# Reading a nanobody interface on a MerR family regulator

The target is a MerR family transcriptional regulator from Gammaproteobacteria, possibly just one domain of the protein. Its binding site is mostly helical, with a nonpolar patch between an acidic loop and a cluster of arginines.

Target sequence: MSEQRPPIEAIDVEEPEALTLYQVCSILELRTEVVCEWVAEGVVQPSGKRLGEWRFAPGQIVRARRARRLQRDLELNTESLPLVLDLLGELEQLRARLRLFEKRFLE

Starting nanobody: QVQLQESGGGLVQAGGSLRLSCAASGSVTDLDVMTWYRQAPGKQREWVATMLDADYIQYASSVEGRFTLSRDNAKNTVYLQMNSLKPEDTAVYYCNLLEDIKAYWGQGTQVTVSS

Here is the predicted structure of the unmutated complex.
Amino acid sequence: MSEQRPPIEAIDVEEPEALTLYQVCSILELRTEVVCEWVAEGVVQPSGKRLGEWRFAPGQIVRARRARRLQRDLELNTESLPLVLDLLGELEQLRARLRLFEKRFLE
Amino acid sequence: QVQLQESGGGLVQAGGSLRLSCAASGSVTDLDVMTWYRQAPGKQREWVATMLDADYIQYASSVEGRFTLSRDNAKNTVYLQMNSLKPEDTAVYYCNLLEDIKAYWGQGTQVTVSS
Repeated sequence: MSEQRPPIEAIDVEEPEALTLYQVCSILELRTEVVCEWVAEGVVQPSGKRLGEWRFAPGQIVRARRARRLQRDLELNTESLPLVLDLLGELEQLRARLRLFEKRFLE
Repeated sequence: QVQLQESGGGLVQAGGSLRLSCAASGSVTDLDVMTWYRQAPGKQREWVATMLDADYIQYASSVEGRFTLSRDNAKNTVYLQMNSLKPEDTAVYYCNLLEDIKAYWGQGTQVTVSS
């Protein structure tokens, strides 16, 4: 007998709506070709197979905002963005781990 | 790292209003993608509202028209104005900030709506 998960009442479960390409471009004030290039290079990763079907979850909006700041501030080319974003994420994770150790020693 | 502190909860009669606050401190870069959730006893956590941008806010159908999400960037604070409160709104309300690969949660604030 497999483990039974609690029933999910689909009609009662509500989540924020993922954004279309147009909405992302409007919110971030970016041209469509920039976001399309970012998808092609793996800077952001929407669901959906076709451009008109792309849907961007909130986490991808956060990542896109960060990419925009990095590209503007550091003038990075698009193929460098995934590496820089990943490195910054690792740095943040390491800093968070360090703070947890410091809290343990301080009580 | 970011710390979130909710406040503004309490006991209110049905039809009343409360304003919840979620103050962010630490290395906060912006308040976009701030989300409120709520959890009533014995129920699953329920999405309430998300700010994807200062001018782009989504609400759950159960609260739309009654709740308003806003922010004050100078104070690094997001507000949830709750009007026309119903007993069904009774829950612990949590704020959440999604920043890159990490989500930050507050401790929650209790809202109790008496009939």

Numbering runs sequentially along each chain, without an antibody numbering scheme. All structures and binding effects here are predicted by computation, not measured in a laboratory.

At the start, the binder's CDR2 loop lies against the target's Leu19, Ile27 and Pro58. Its CDR1 aspartates pair with target Arg65 and Arg69, CDR3 reaches from Pro58 to Gln93, and the framework meets the acidic loop around Glu14. Every swap is in the binder, and each variant is built from and compared with the incumbent, the best design so far.

## 1. Positions 52 and 56

Q: What does L52Y + Y56F do in CDR2?

A: The variant ranks higher and becomes the incumbent. Tyr52 keeps the leucine's contacts with target Leu19 and Pro58 and its backbone hydrogen bond to Arg65, while adding Ile27 and Ile61. Phe56 gives up a hydrogen bond to target Gln23 but rests against it, still touching Leu19 and Ile27. Fuller coverage of the nonpolar patch probably helps, though neither swap is tested alone.

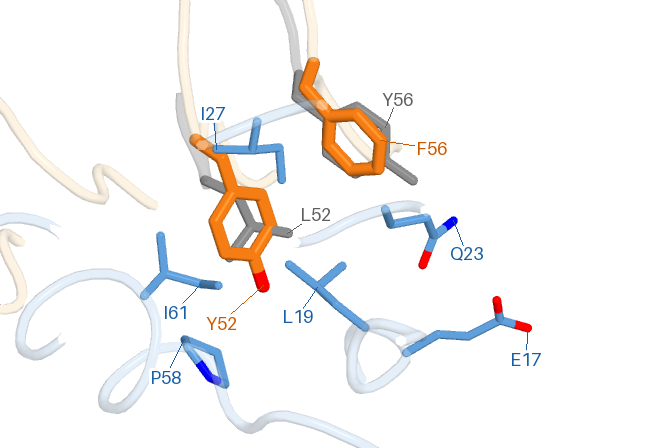
L52Y + Y56F near target Leu19, Gln23, Ile27 and Ile61, with old side chains gray, new ones orange and target residues blue. Only one of the repeated predictions is pictured each time, with dashes for its possible hydrogen bonds; a bond that most other predictions lack is treated as absent in the text.

## 2. Positions 52, 53 and 98

Q: How does Y52G + D53V + L98V fare?

A: It ranks far lower, with no reliable binding arrangement predicted. Glycine removes the Tyr52 ring, and valine shortens Leu98, which lies against target Pro58 and Val62 in the incumbent. Asp53 only grazes the target there. Lost nonpolar packing is a likely cause, but the swaps cannot be separated.

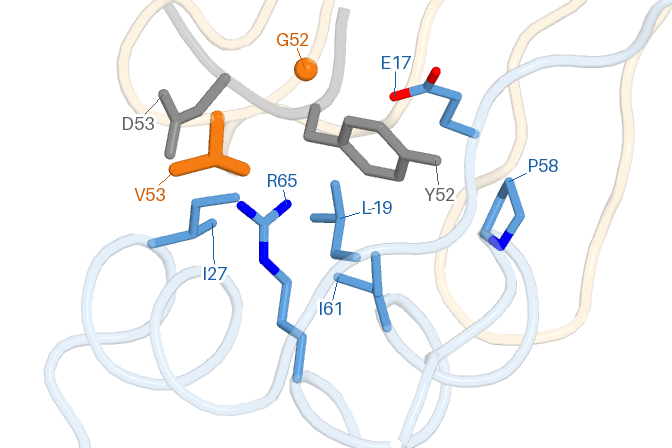
Y52G + D53V beside target Leu19, Ile27, Pro58, Ile61 and Arg65.

## 3. Position 32

Q: What follows from D32W in CDR1?

A: Predicted binding is about the same, so the incumbent stays. Trp32 retains the backbone hydrogen bond to target Arg65 but loses the aspartate's salt bridge and its contact with Val62. The binder's Leu31 now leans on Arg65 and Arg66, perhaps compensating.

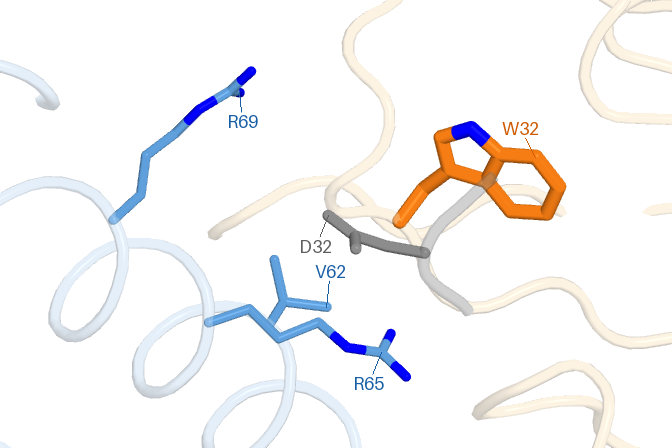
D32W with target Val62, Arg65 and Arg69.

## 4. Positions 56 and 100

Q: Where does F56G + D100I rank?

A: Far below the incumbent, and its placement is uncertain. The swaps remove both the ring covering target Leu19, Gln23 and Ile27 and the salt bridge from Asp100 to target Arg66. Either loss could contribute.

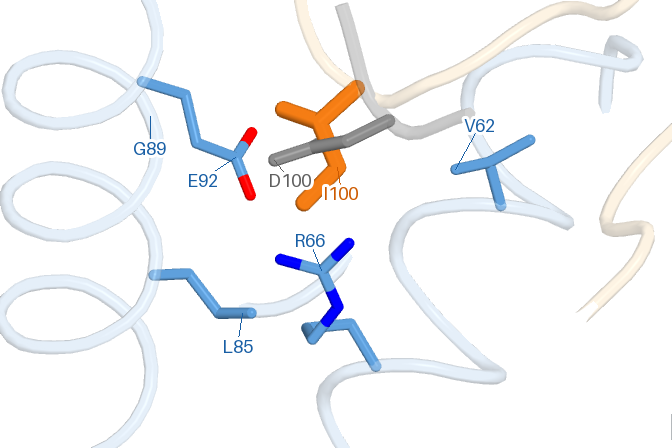
D100I near target Arg66, Leu85 and Glu92.

## 5. Positions 100 and 103

Q: What is the effect of D100F + A103S in CDR3?

A: Predicted binding is weaker. Phe100 trades the salt bridge for a backbone hydrogen bond to target Arg66 and packing against Arg66, Arg69 and Leu70. Ser103, like the alanine, finds no lasting partner. The binder shifts, and its Asp30 loses the salt bridge to target Arg69. The new packing apparently fails to repay these losses.

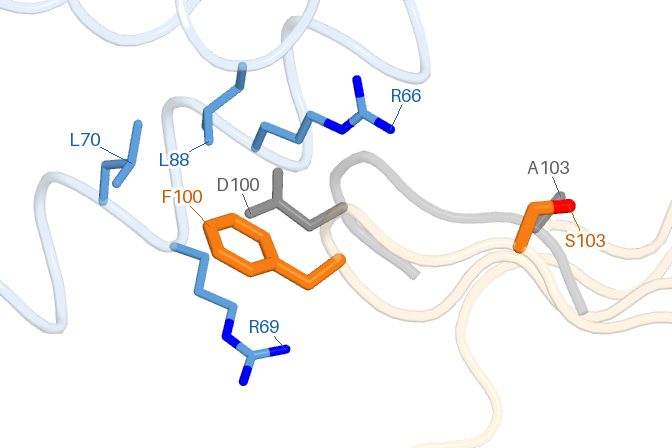
D100F + A103S near target Arg66, Arg69 and Leu70, with the old binder overlaid on the new pose.

## 6. Positions 52 and 53

Q: How does Y52R + D53Q compare?

A: It ranks much lower and has no dependable pose. Arginine brings positive charge to the nonpolar patch that Tyr52 covers, close to target Arg65, while glutamine removes a neighboring negative charge. Both could be unfavorable there.

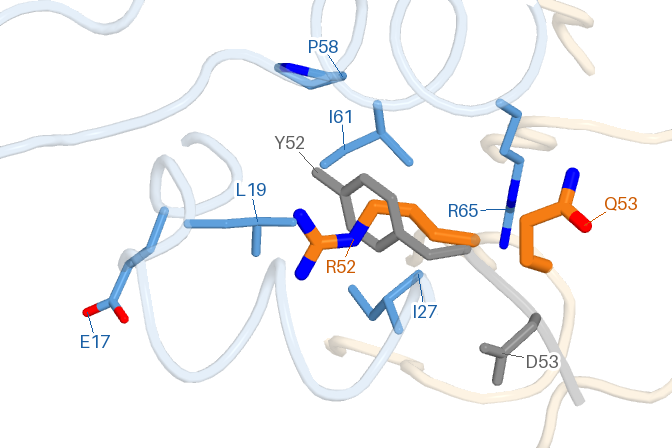
Y52R + D53Q overlaid on the earlier pose, near target Leu19, Ile27, Ile61 and Arg65.

## 7. Position 101

Q: What does I101T change?

A: The ranking holds roughly level, and the swap is not kept. Ile101 rests on target Gln93, whereas the smaller, polar Thr101 only brushes Arg66 and Glu92. Neither seems to contribute much in this setting.

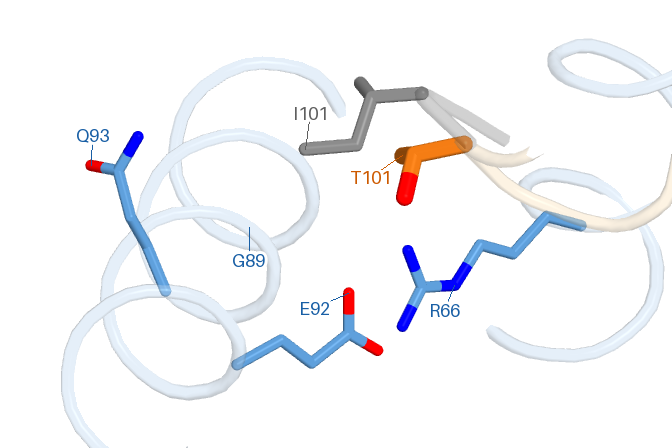
I101T among target Arg66, Glu92 and Gln93.

## 8. Positions 52 and 53

Q: What happens with Y52S + D53T?

A: Predicted binding is far weaker, with no trustworthy model of the complex. Serine keeps a hydroxyl but is too short to span target Leu19, Ile27, Pro58 and Ile61 as tyrosine does. That may explain the drop, although Thr53 could share the responsibility.

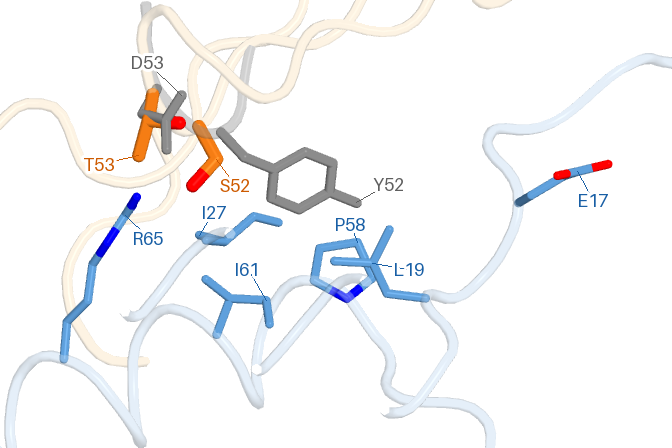
Y52S + D53T overlaid on the earlier pose, beside target Leu19, Ile27, Pro58 and Ile61.

## 9. Positions 52 and 102

Q: How does Y52K + K102M perform?

A: This pair ranks far lower and cannot be placed with confidence. The incumbent's Lys102 only skims target Ala96, while Tyr52 is closely packed, so suspicion falls mainly on position 52.

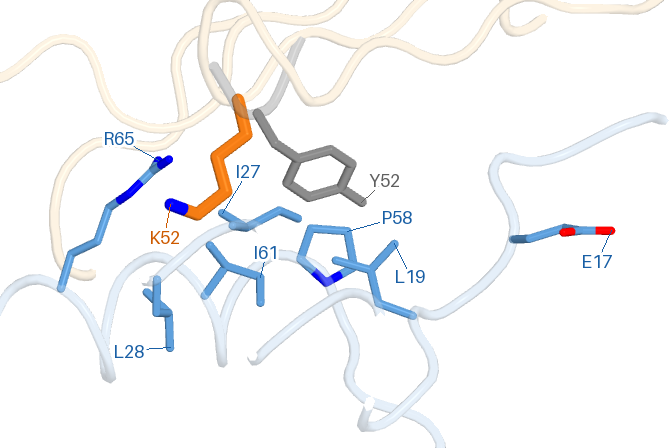
Y52K from this pair, overlaid on the earlier pose near target Leu19, Ile27 and Arg65.

## 10. Position 52

Q: What does Y52K do alone?

A: Predicted binding is again much weaker, with no reliable pose, so this swap suffices for a large drop. Lysine is long, but its charged tip probably suits neither the nonpolar patch nor the nearby target Arg65.

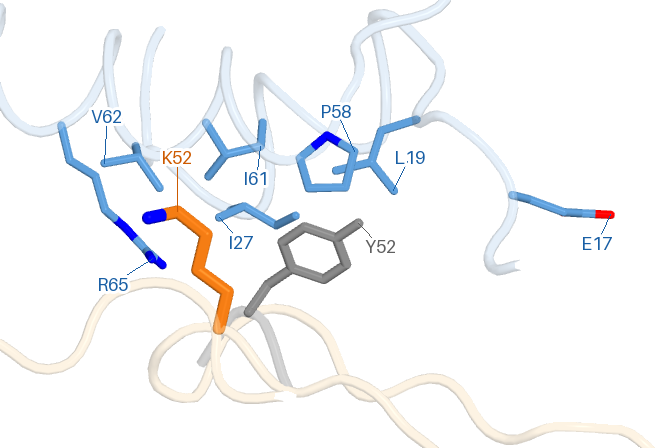
Y52K overlaid on the earlier pose, with target Ile27, Pro58, Ile61 and Arg65.

## 11. Position 56

Q: Where does F56R leave the design?

A: It ranks lower. Arg56 still touches target Gln23 and Ile27 but loses Leu19. The binder's Tyr52 gains a hydrogen bond to the target's Glu17 backbone, while Asp32 loses one to Arg65. An aromatic ring seems to cover this patch better than a flexible, charged chain.

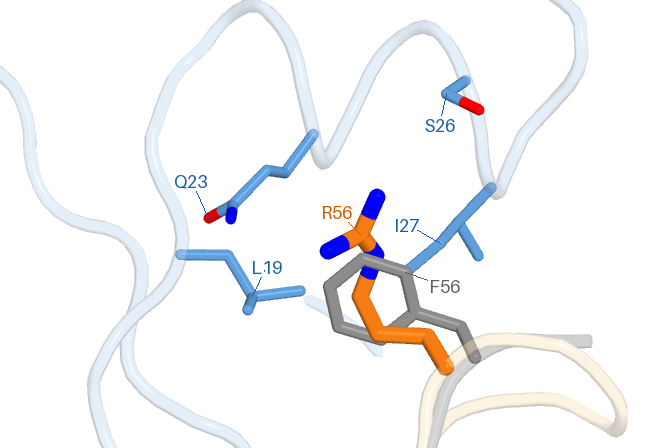
F56R against target Leu19, Gln23 and Ile27.

## 12. Positions 100, 102 and 103

Q: What comes of D100F + K102F + A103S?

A: Predicted binding is stronger, and all three swaps enter the new incumbent. The binder shifts: Phe100 meets target Arg69, Asp73 and Leu74, Phe102 reaches Leu88, and Ser103 hydrogen-bonds to Arg66 and Glu92. Only K102F distinguishes this from variant 5, so replacing Lys102 makes the difference in this background. New packing or the removal of positive charge could be why.

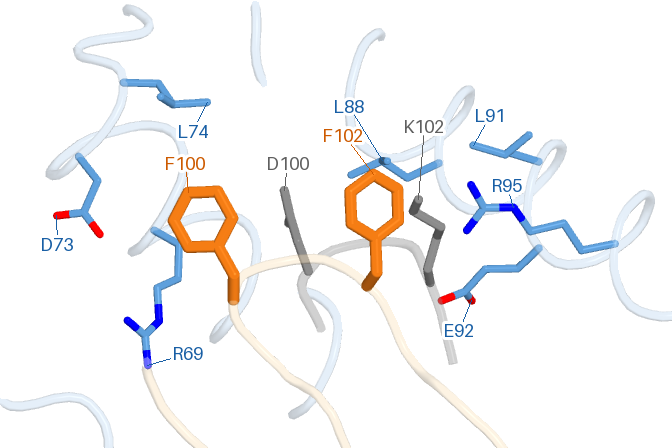
D100F + K102F near target Arg69, Asp73, Leu74 and Leu88, with the old binder overlaid on the new pose.

## 13. Positions 52, 53 and 98

Q: How does Y52G + D53R + L98F compare?

A: It ranks far lower, leaving the pose unresolved. Glycine removes Tyr52's packing on target Ile27 and Ile61. Arginine reverses the charge of Asp53, which pairs with target Arg65 in this incumbent. Phenylalanine adds bulk where Leu98 meets Val62, Arg65 and Arg66. Any of these could hurt.

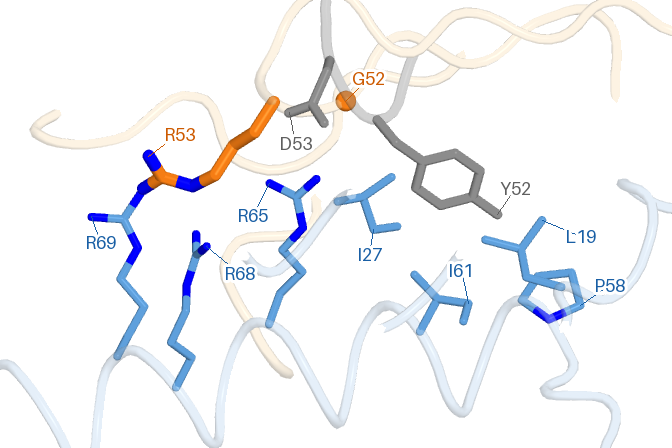
Y52G + D53R overlaid on the earlier pose, near target Ile27, Ile61 and Arg65.

## 14. Position 52

Q: What does Y52S do by itself?

A: Predicted binding becomes far weaker, and no convincing pose emerges. Serine could in principle still make the backbone hydrogen bond to target Arg65, so the missing side-chain packing on Ile27 and Ile61 is the likelier cause.

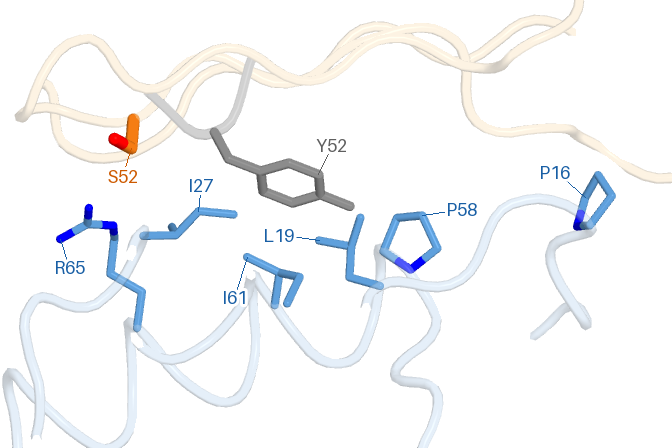
Y52S beside target Ile27, Ile61 and Arg65.

## 15. Positions 56, 100 and 103

Q: What results from F56T + F100D + S103R?

A: The variant ranks lower, and the binder moves. Thr56 touches only target Ile27, losing Leu19 and Gln23. Asp100 regains its salt bridge to target Arg66 but sits near the like-charged Glu92. Arg103 makes none of serine's hydrogen bonds. The contacts cannot single out one cause.

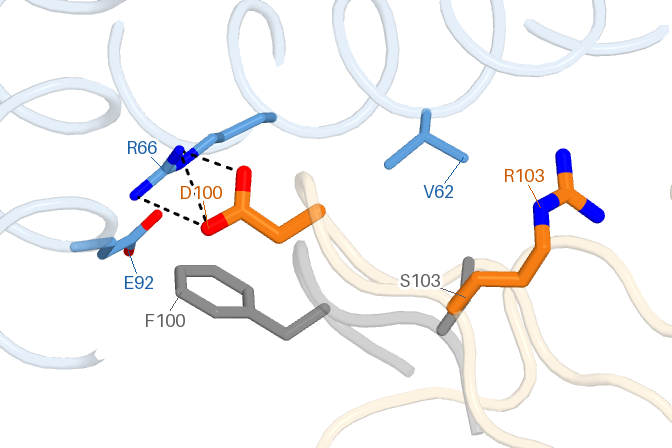
F100D + S103R near target Val62, Arg66 and Glu92, with the old binder overlaid on the new pose.

## 16. Position 102

Q: What is the effect of F102P?

A: The ranking is essentially unchanged, and Phe102 stays. Proline loses target Leu88 and only grazes Arg99, but a shift restores the binder's Val33 to target Val62 and its Tyr52 to Leu19. The ring seems dispensable, suggesting that losing lysine may have mattered more in variant 12.

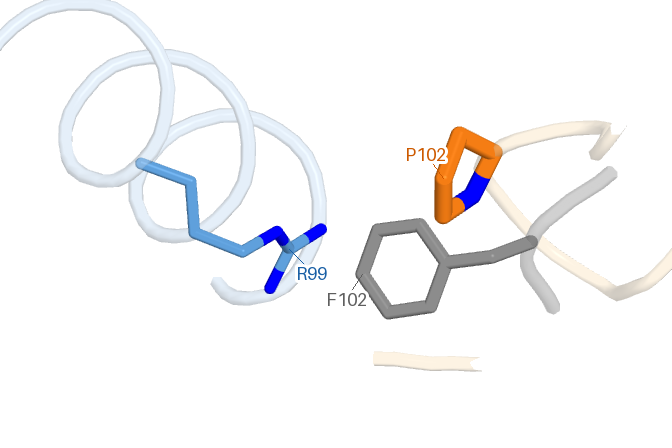
F102P near target Arg99, with the old binder overlaid on the new pose.

## 17. Position 101

Q: How does I101T fare in the current CDR3?

A: It ranks higher and becomes the incumbent. Here Ile101 lies against target Arg66, Arg69, Leu70 and Leu88. After a shift, Thr101 instead hydrogen-bonds to Glu92 and packs against it and Gln93. The binder's Val33 and Tyr52 recover target Val62 and Leu19. The same swap made little difference in variant 7, so its value appears to depend on the surrounding loop.

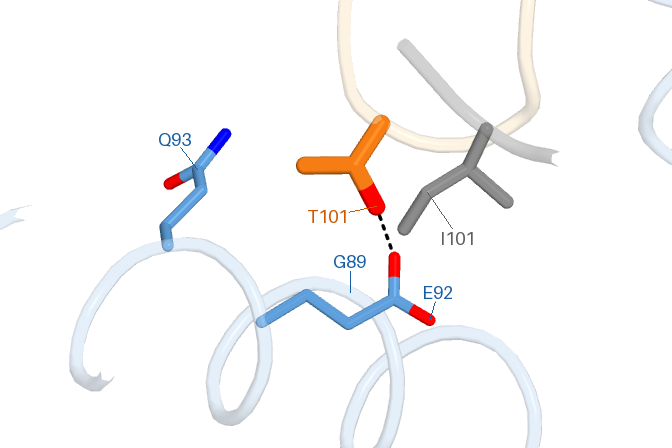
I101T with target Gly89, Glu92 and Gln93, with the old binder overlaid on the new pose.

## The final design

Variant 17 is the best overall, carrying L52Y + Y56F + D100F + I101T + K102F + A103S. It ranks far higher than the start, and its interface is predicted with confidence.

Final sequence: QVQLQESGGGLVQAGGSLRLSCAASGSVTDLDVMTWYRQAPGKQREWVATMYDADFIQYASSVEGRFTLSRDNAKNTVYLQMNSLKPEDTAVYYCNLLEFTFSYWGQGTQVTVSS

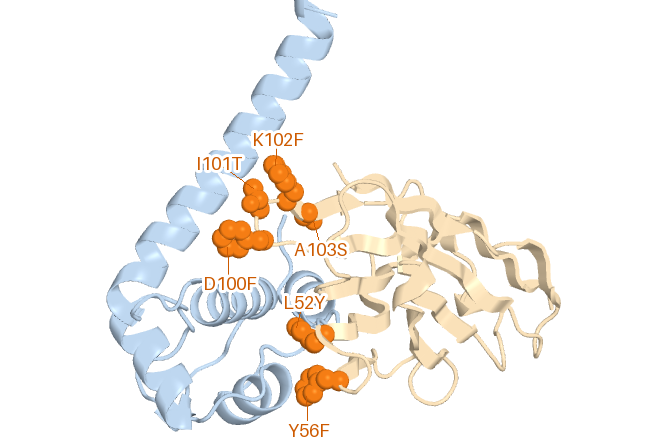
The final complex, with the target pale blue, the binder pale orange and side chains that differ from the start as orange spheres.

## What this target wants

The predictions favor sizeable, uncharged side chains over the target's Leu19, Ile27, Pro58 and Ile61, best supplied here by binder Tyr52 and Phe56. They argue strongly against serine or lysine at 52, and against arginine at 56. Every variant with a small or positively charged residue at either position ranks lower.

In CDR3, they favor a combination: Phe100 on target Arg63, Arg66, Leu85 and Leu88, Thr101 hydrogen-bonded to Glu92, and an uncharged residue at 102, where phenylalanine meets Glu92, Gln93 and Ala96. Phe100 with Ser103 is disfavored while Lys102 remains, and Ser103 has no steady contact in the final model.

Around these, the modelled interface retains binder Asp30 and Asp32 opposite target Arg69 and Arg65, although position 32 tolerates tryptophan. Nonpolar Val33 and Leu98 cover target Val62, while Trp47, Gln58 and Ser61 hold the acidic loop. These supporting contacts are mostly untested individually, so preserving them is the cautious choice.